An aspartate flanked by leucines and valines marks one strand of the binding site on the target, the RNA-binding protein KhpA from unclassified Candidatus Dependentiae. The site also takes in helices and a glycine-rich loop, and the binder is a nanobody. All structures and binding changes here come from a computational model judging predicted interfaces, not from measurement.

Target sequence, possibly a single domain of the protein: MIKDLVEYTIKKIVEEPEKVSVIETQEGKRIVLEVRVASVDVGKVIGKEGRTIKALRNMVSALSEKDSEFLLDVVEAK

Starting nanobody: EVQLVESGGGLVQAGGSLRLSCVASGITISGRLMAWYRQPPGNERDWVATIGYRSTDYADSVKGRFTVSRDNAKNTLYLQMNSLEPEDTATYYCWDVKYDIWGQGTLVTVSS

Numbering runs sequentially along each chain and follows no antibody scheme. Substitutions are always in the nanobody, and each mutant is compared with the parent sequence, meaning the best design up to that point. At the start, CDR2 lies along the target strand around Asp73, CDR3 covers the target's helical Ile53, Lys54 and Arg57, and the framework meets the target loop from Gly47 to Gly50.

In the presence of Asp57 to Val in CDR2, predicted binding appears enhanced. The aspartate touches only target Val42, whereas valine also reaches target Val74 and Val75. A nonpolar side chain probably suits this cluster better than a charge that must shed water. Val57 enters the parent sequence.

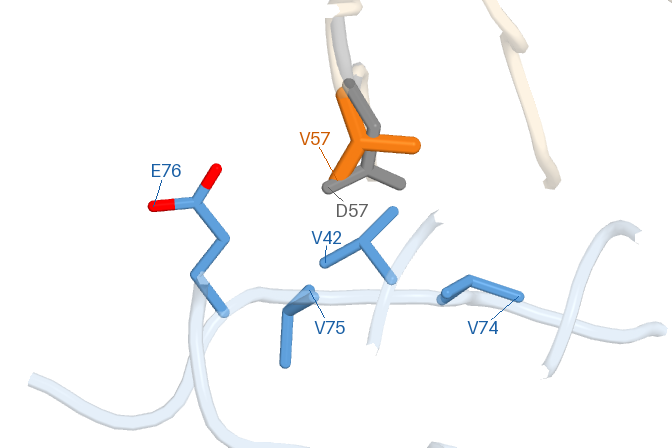
Asp57 to Val beside target Val42, Val74, Val75 and Glu76, with the old side chain gray, the new one orange and target residues blue. In every panel, a dashed line is a polar contact in that particular model; the description keeps to bonds found in a majority of the models.

Here Gly52 to Thr and Tyr53 to His, both in CDR2, are examined. Modelled binding is diminished by the pair. Thr52 gains a hydrogen bond to target Asp73, but the binder's Ser55 loses its bonds to that residue, and His53 lacks the tyrosine's backbone pairing with target Leu72. The loop may sit less well on the strand, through either substitution.

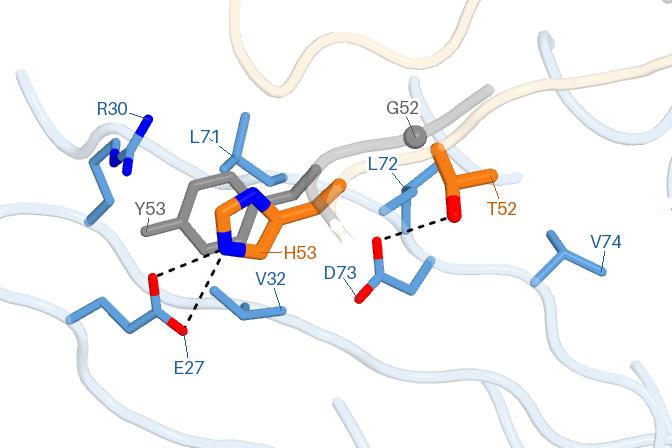
Gly52 to Thr and Tyr53 to His near target Glu27, Leu71, Leu72 and Asp73.

For Thr50 to Lys in CDR2 with Lys98 to Val in CDR3, the model expects binding to fall. Lys50 still touches target Ile46, and adds a salt bridge to target Asp73 and a bond to the backbone of target Val74. Val98 largely withdraws from target Arg57, and CDR2 loses backbone bonds to the strand. A charge beside Ile46 may be costly, but the two effects cannot be separated.

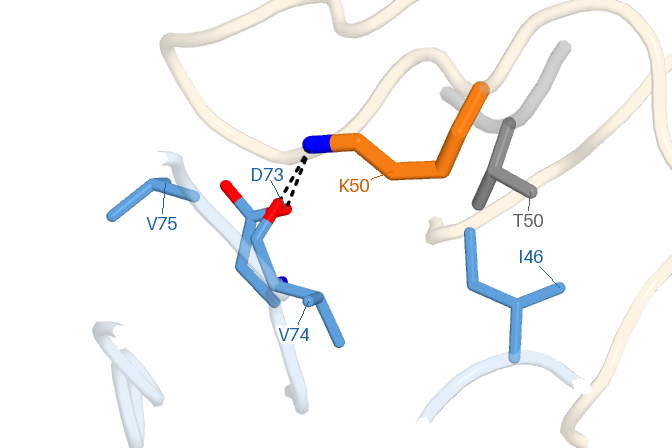
Thr50 to Lys with target Ile46, Asp73, Val74 and Val75.

The Tyr53 to Pro mutant is assessed next, and it is predicted to bind less strongly than the parent sequence. Proline touches target Leu71 and Asp73, but gives up the tyrosine's contacts with target Glu27 and Val32 and its backbone bonds to the strand. Its short reach and lack of a backbone NH are likely causes.

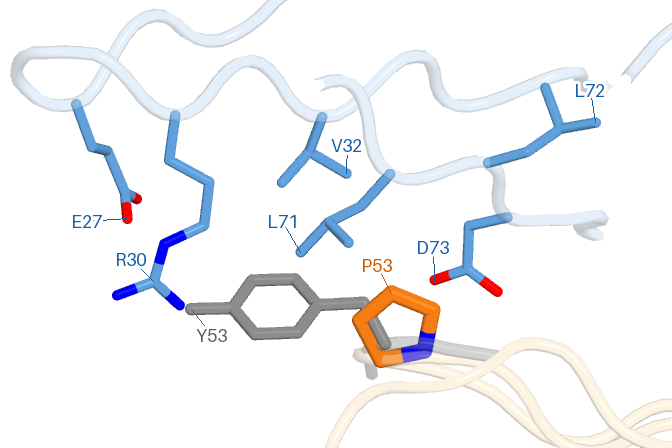
Tyr53 to Pro among target Glu27, Val32, Leu71, Leu72 and Asp73.

If you make Thr50 to Val, computed binding goes up sharply. Both side chains rest on target Ile46, and exchanging a hydroxyl for a methyl plausibly improves that nonpolar contact without changing its shape. In the framework, Arg45 gains a salt bridge to target Glu49, while Tyr37 and Trp47 regain contacts with target Gly47 and Gly43. Val50 is carried forward.

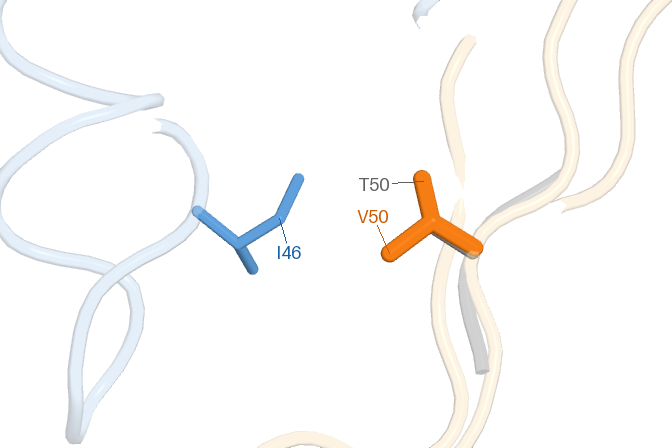
Thr50 to Val against target Ile46.

The predicted effect on affinity of Val50 to Thr with Val57 to Asn is detrimental. The first substitution undoes the previous gain at target Ile46. Asn57 trades packing on target Val75 for a hydrogen bond to the backbone of target Val74, and CDR2 loses other strand contacts. The reversal alone could account for the decline.

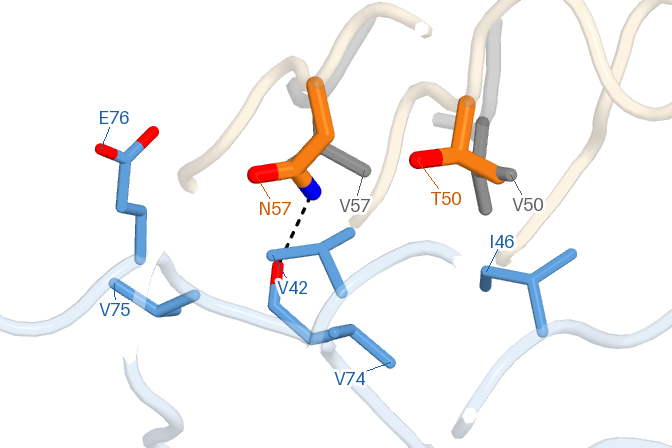
Val50 to Thr and Val57 to Asn near target Val42, Ile46, Val74 and Val75.

With Val97 to Arg in CDR3, modelled binding appears greatly diminished. Arginine keeps the valine's contacts with target Ile53 and Arg57 and even reaches target Leu72. However, it brings a positive charge up to Arg57, and the binder's Lys98 loses touch with that residue. Repulsion probably outweighs the added packing.

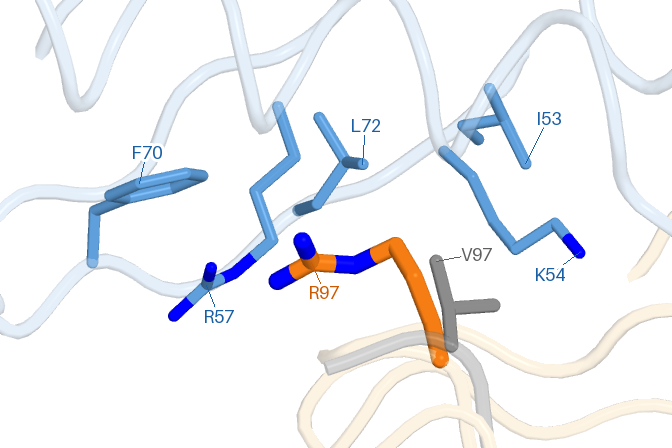
Val97 to Arg beside target Ile53, Lys54, Arg57 and Leu72.

Here the substitutions are Tyr53 to Ser and Val57 to Asp. Predicted binding is much diminished, and the nanobody shifts on the target. Ser53 gives up all the tyrosine's contacts and bonds to target Glu76 instead, while Asp57 finds no stable partner. Removing both nonpolar side chains seems to leave CDR2 unanchored.

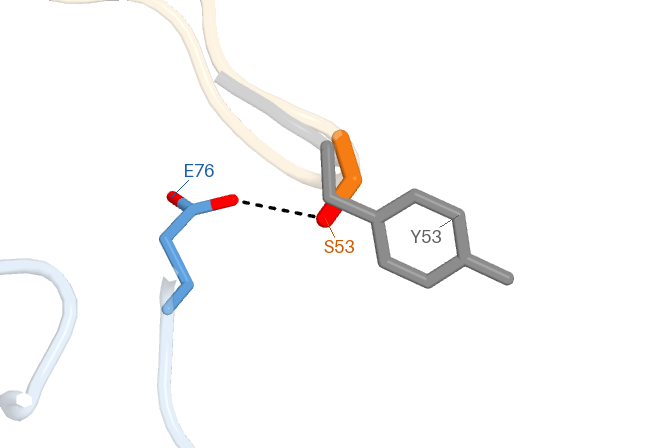
Tyr53 to Ser with target Glu76, the old binder superimposed on the new pose.

For Tyr53 to Phe with Val97 to Glu, binding is expected to rise. Phe53 loses the hydrogen bond to target Glu27 and the backbone pairing with target Leu72, yet still lies against target Glu27, Val32 and Leu71. Glu97 keeps the valine's packing, reaches target Leu72 and forms a salt bridge with target Arg57. The binder's Lys98 also pairs with target Glu69. Charge matching is an attractive explanation given the arginine result, although neither substitution is tested alone. Both join the parent sequence.

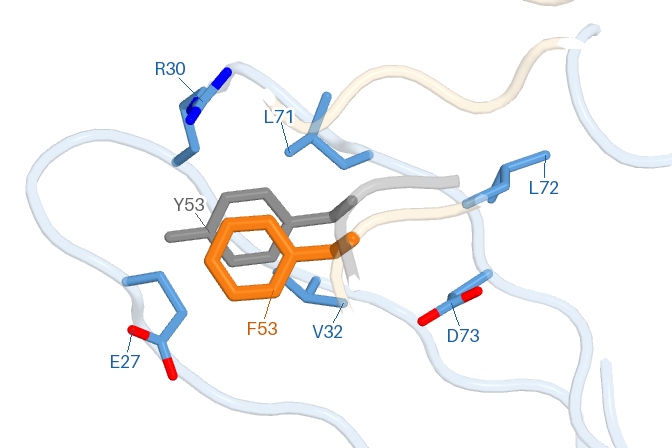
Tyr53 to Phe among target Glu27, Val32, Leu71 and Asp73.

When the Gly52 to His mutant is assessed, it is predicted to bind far less strongly than the parent sequence. Glycine only grazes target Asp73, whereas histidine presses on it and on target Val74, bonding to the latter's backbone. Contacts loosen in CDR1 and the framework, suggesting that there is little room for a side chain here.

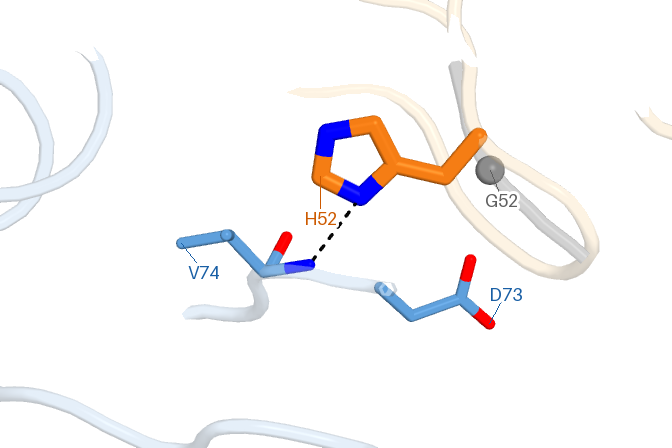
Gly52 to His beside target Asp73 and Val74.

If you make Gly31 to Trp in CDR1 together with Val57 to Trp, computed binding drops steeply. Trp31, like the glycine, hardly meets the target. Trp57 spreads over target Ser39, Val42, Val74, Val75 and Glu76, but the binder's Leu33 leaves target Leu72 and its Ser55 loses a bond to target Asp73. Either bulky ring could be disturbing the fit.

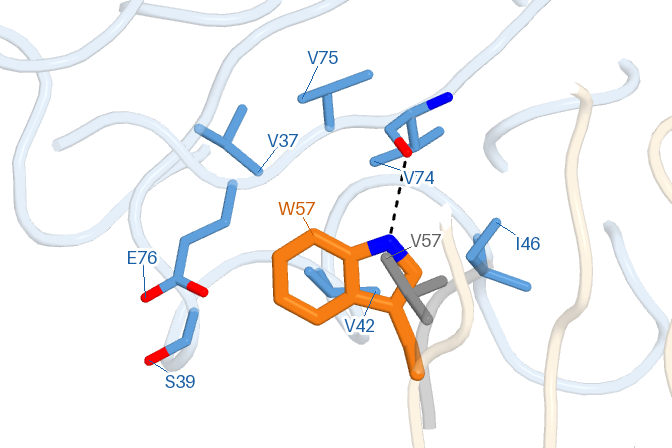
Val57 to Trp among target Ser39, Val42, Val74, Val75 and Glu76.

For Ser30 to Asn in CDR1, essentially no effect on affinity is expected. Both residues bond to target Arg30 through their backbone, so the side chain probably matters little. Ser30 stays.

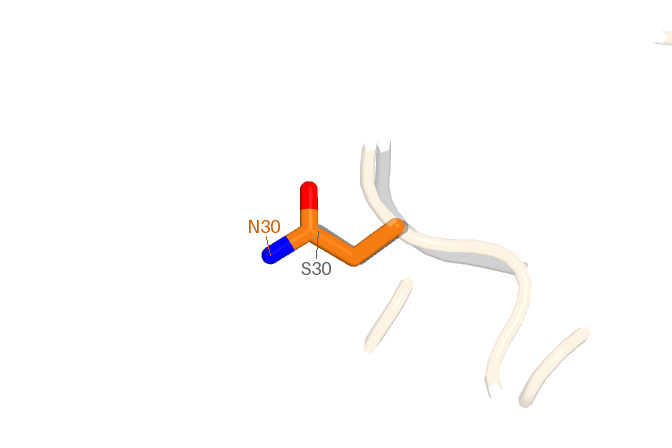
Ser30 to Asn, with no target residue near enough to be drawn.

In the presence of Leu33 to Val in CDR1, predicted binding appears diminished. Leucine rests on both target Ile53 and Leu72, bridging helix and strand, while valine only brushes target Leu71 and Leu72. It seems unable to fill the same space.

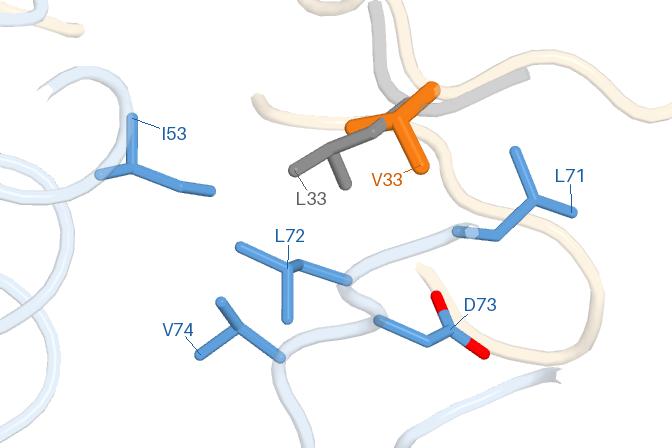
Leu33 to Val near target Ile53, Leu71 and Leu72.

Here Phe53 to Asn is examined with Asp100 to Leu in CDR3. Modelled binding is diminished by them. Asn53 bonds to target Glu27 but leaves target Val32 and Leu71, and Leu100 touches target Lys54 without the aspartate's salt bridge. The binder's Arg54 also loses its salt bridge to Glu27. Either substitution could be responsible.

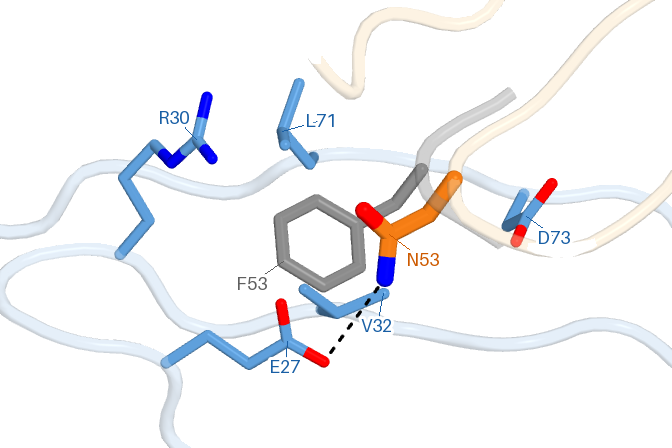
Phe53 to Asn near target Glu27, Val32, Leu71 and Asp73.

For Phe53 to His alone, the model expects binding to fall. Histidine gains a hydrogen bond to target Glu27 and still touches target Val32, but loses target Leu71. Coverage by a larger, less polar ring appears to be worth more than that bond.

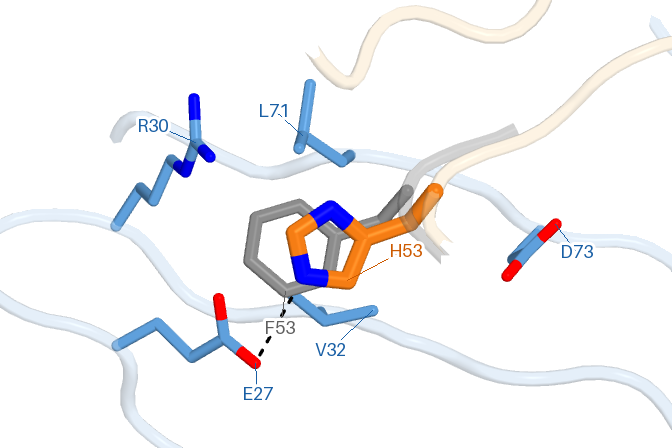
Phe53 to His near target Glu27, Val32, Leu71 and Asp73.

The mutant combining Arg32 to Leu in CDR1 with Glu97 to Ala is predicted to bind much less strongly than the parent sequence. Binder position 32 scarcely reaches target Leu71 in either form. Ala97 loses the salt bridge to target Arg57 and the packing on target Ile53 and Leu72. That is the likelier cause, though Arg32 could matter for loop shape.

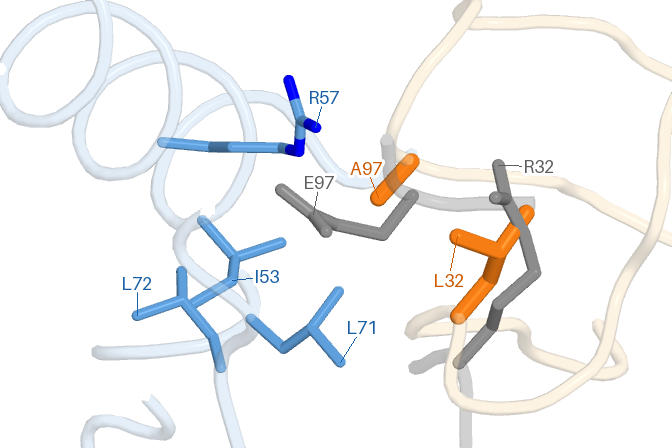
Arg32 to Leu and Glu97 to Ala with target Ile53, Arg57, Leu71 and Leu72.

If you make Ser30 to Tyr, computed binding stays about level. The backbone bond to target Arg30 persists and the ring adds no contact, in keeping with the asparagine result. The parent sequence is unchanged.

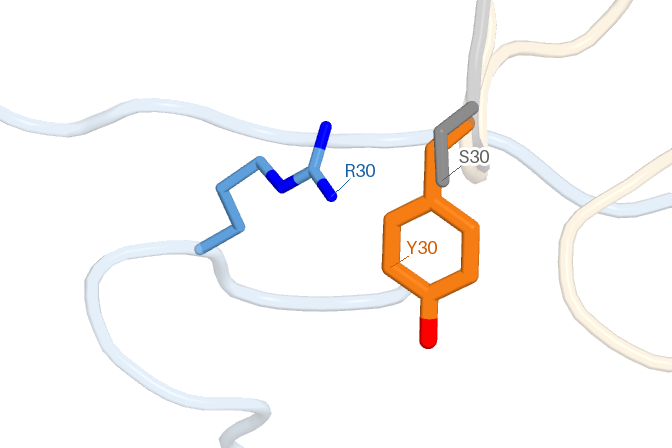
Ser30 to Tyr near target Arg30.

The predicted effect on affinity of Leu33 to Ile is strongly detrimental. Isoleucine touches the same target residues, Ile53 and Leu72, so the local contacts do not explain the result. The binder's Ser30 and Tyr37 lose contacts with target Arg30 and Lys48. Branching next to the backbone, a feature shared with valine, may fit poorly here.

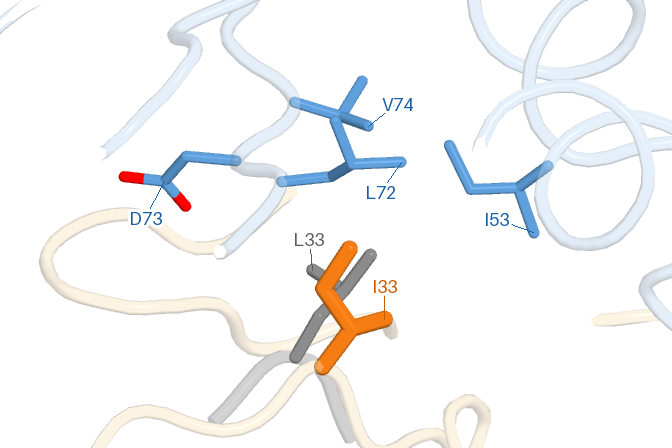
Leu33 to Ile beside target Ile53 and Leu72.

With Glu97 to Ile and Lys98 to Gln, modelled binding appears diminished. Ile97 keeps target Ile53 but loses target Leu72, and the salt bridges to target Arg57 and Glu69 both disappear. Backbone bonds from both new residues to Arg57, a bond from Gln98 to the backbone of target Phe70, and a bridge from the binder's Asp100 to Arg57 apparently do not compensate.

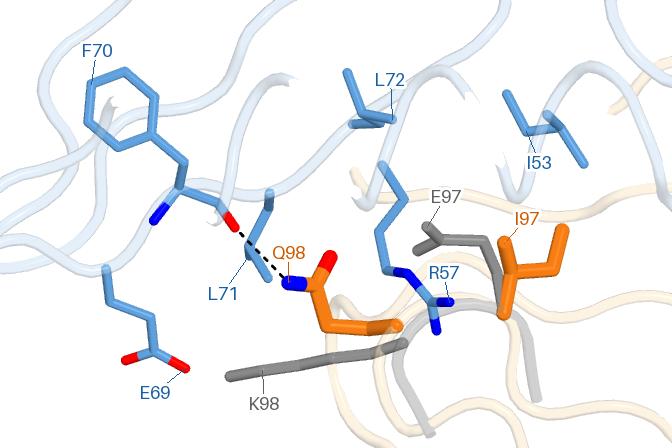
Glu97 to Ile and Lys98 to Gln among target Ile53, Arg57, Glu69, Phe70 and Leu72.

The best design overall carries Thr50 to Val, Tyr53 to Phe, Asp57 to Val and Val97 to Glu. It is predicted to bind far better than the starting nanobody, with a confidently modelled interface.

Final sequence: EVQLVESGGGLVQAGGSLRLSCVASGITISGRLMAWYRQPPGNERDWVAVIGFRSTVYADSVKGRFTVSRDNAKNTLYLQMNSLEPEDTATYYCWDEKYDIWGQGTLVTVSS

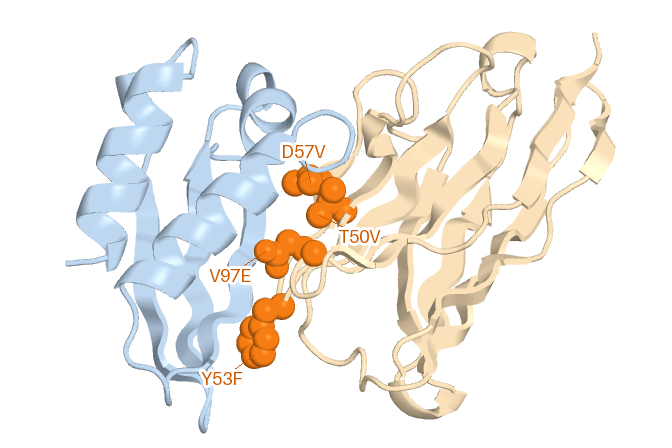
The final complex, with the target pale blue, the binder pale orange and the side chains that differ from the start as orange spheres.

Against KhpA, the predictions favor closely fitted nonpolar side chains with matching charges around them. They favor valine at binder position 50 for target Ile46 and at position 57 for target Val42. Position 53 does best with phenylalanine or tyrosine across target Val32 and Leu71, position 33 with leucine between target Ile53 and Leu72, and position 52 with glycine. In CDR3, the favored arrangement pairs Glu97, Lys98 and Asp100 with target Arg57, Glu69 and Lys54 respectively, although each pair's own contribution is not isolated. The binder's Tyr37, Arg45, Trp47 and Trp95 also carry the modelled interface but are never varied, and position 30 tolerates both replacements tried.

The predictions argue against a positive charge at binder position 97, bulk at 52, valine or isoleucine at 33, and smaller or more polar residues at 53. They also discourage giving up well-fitted nonpolar packing for an extra hydrogen bond or salt bridge.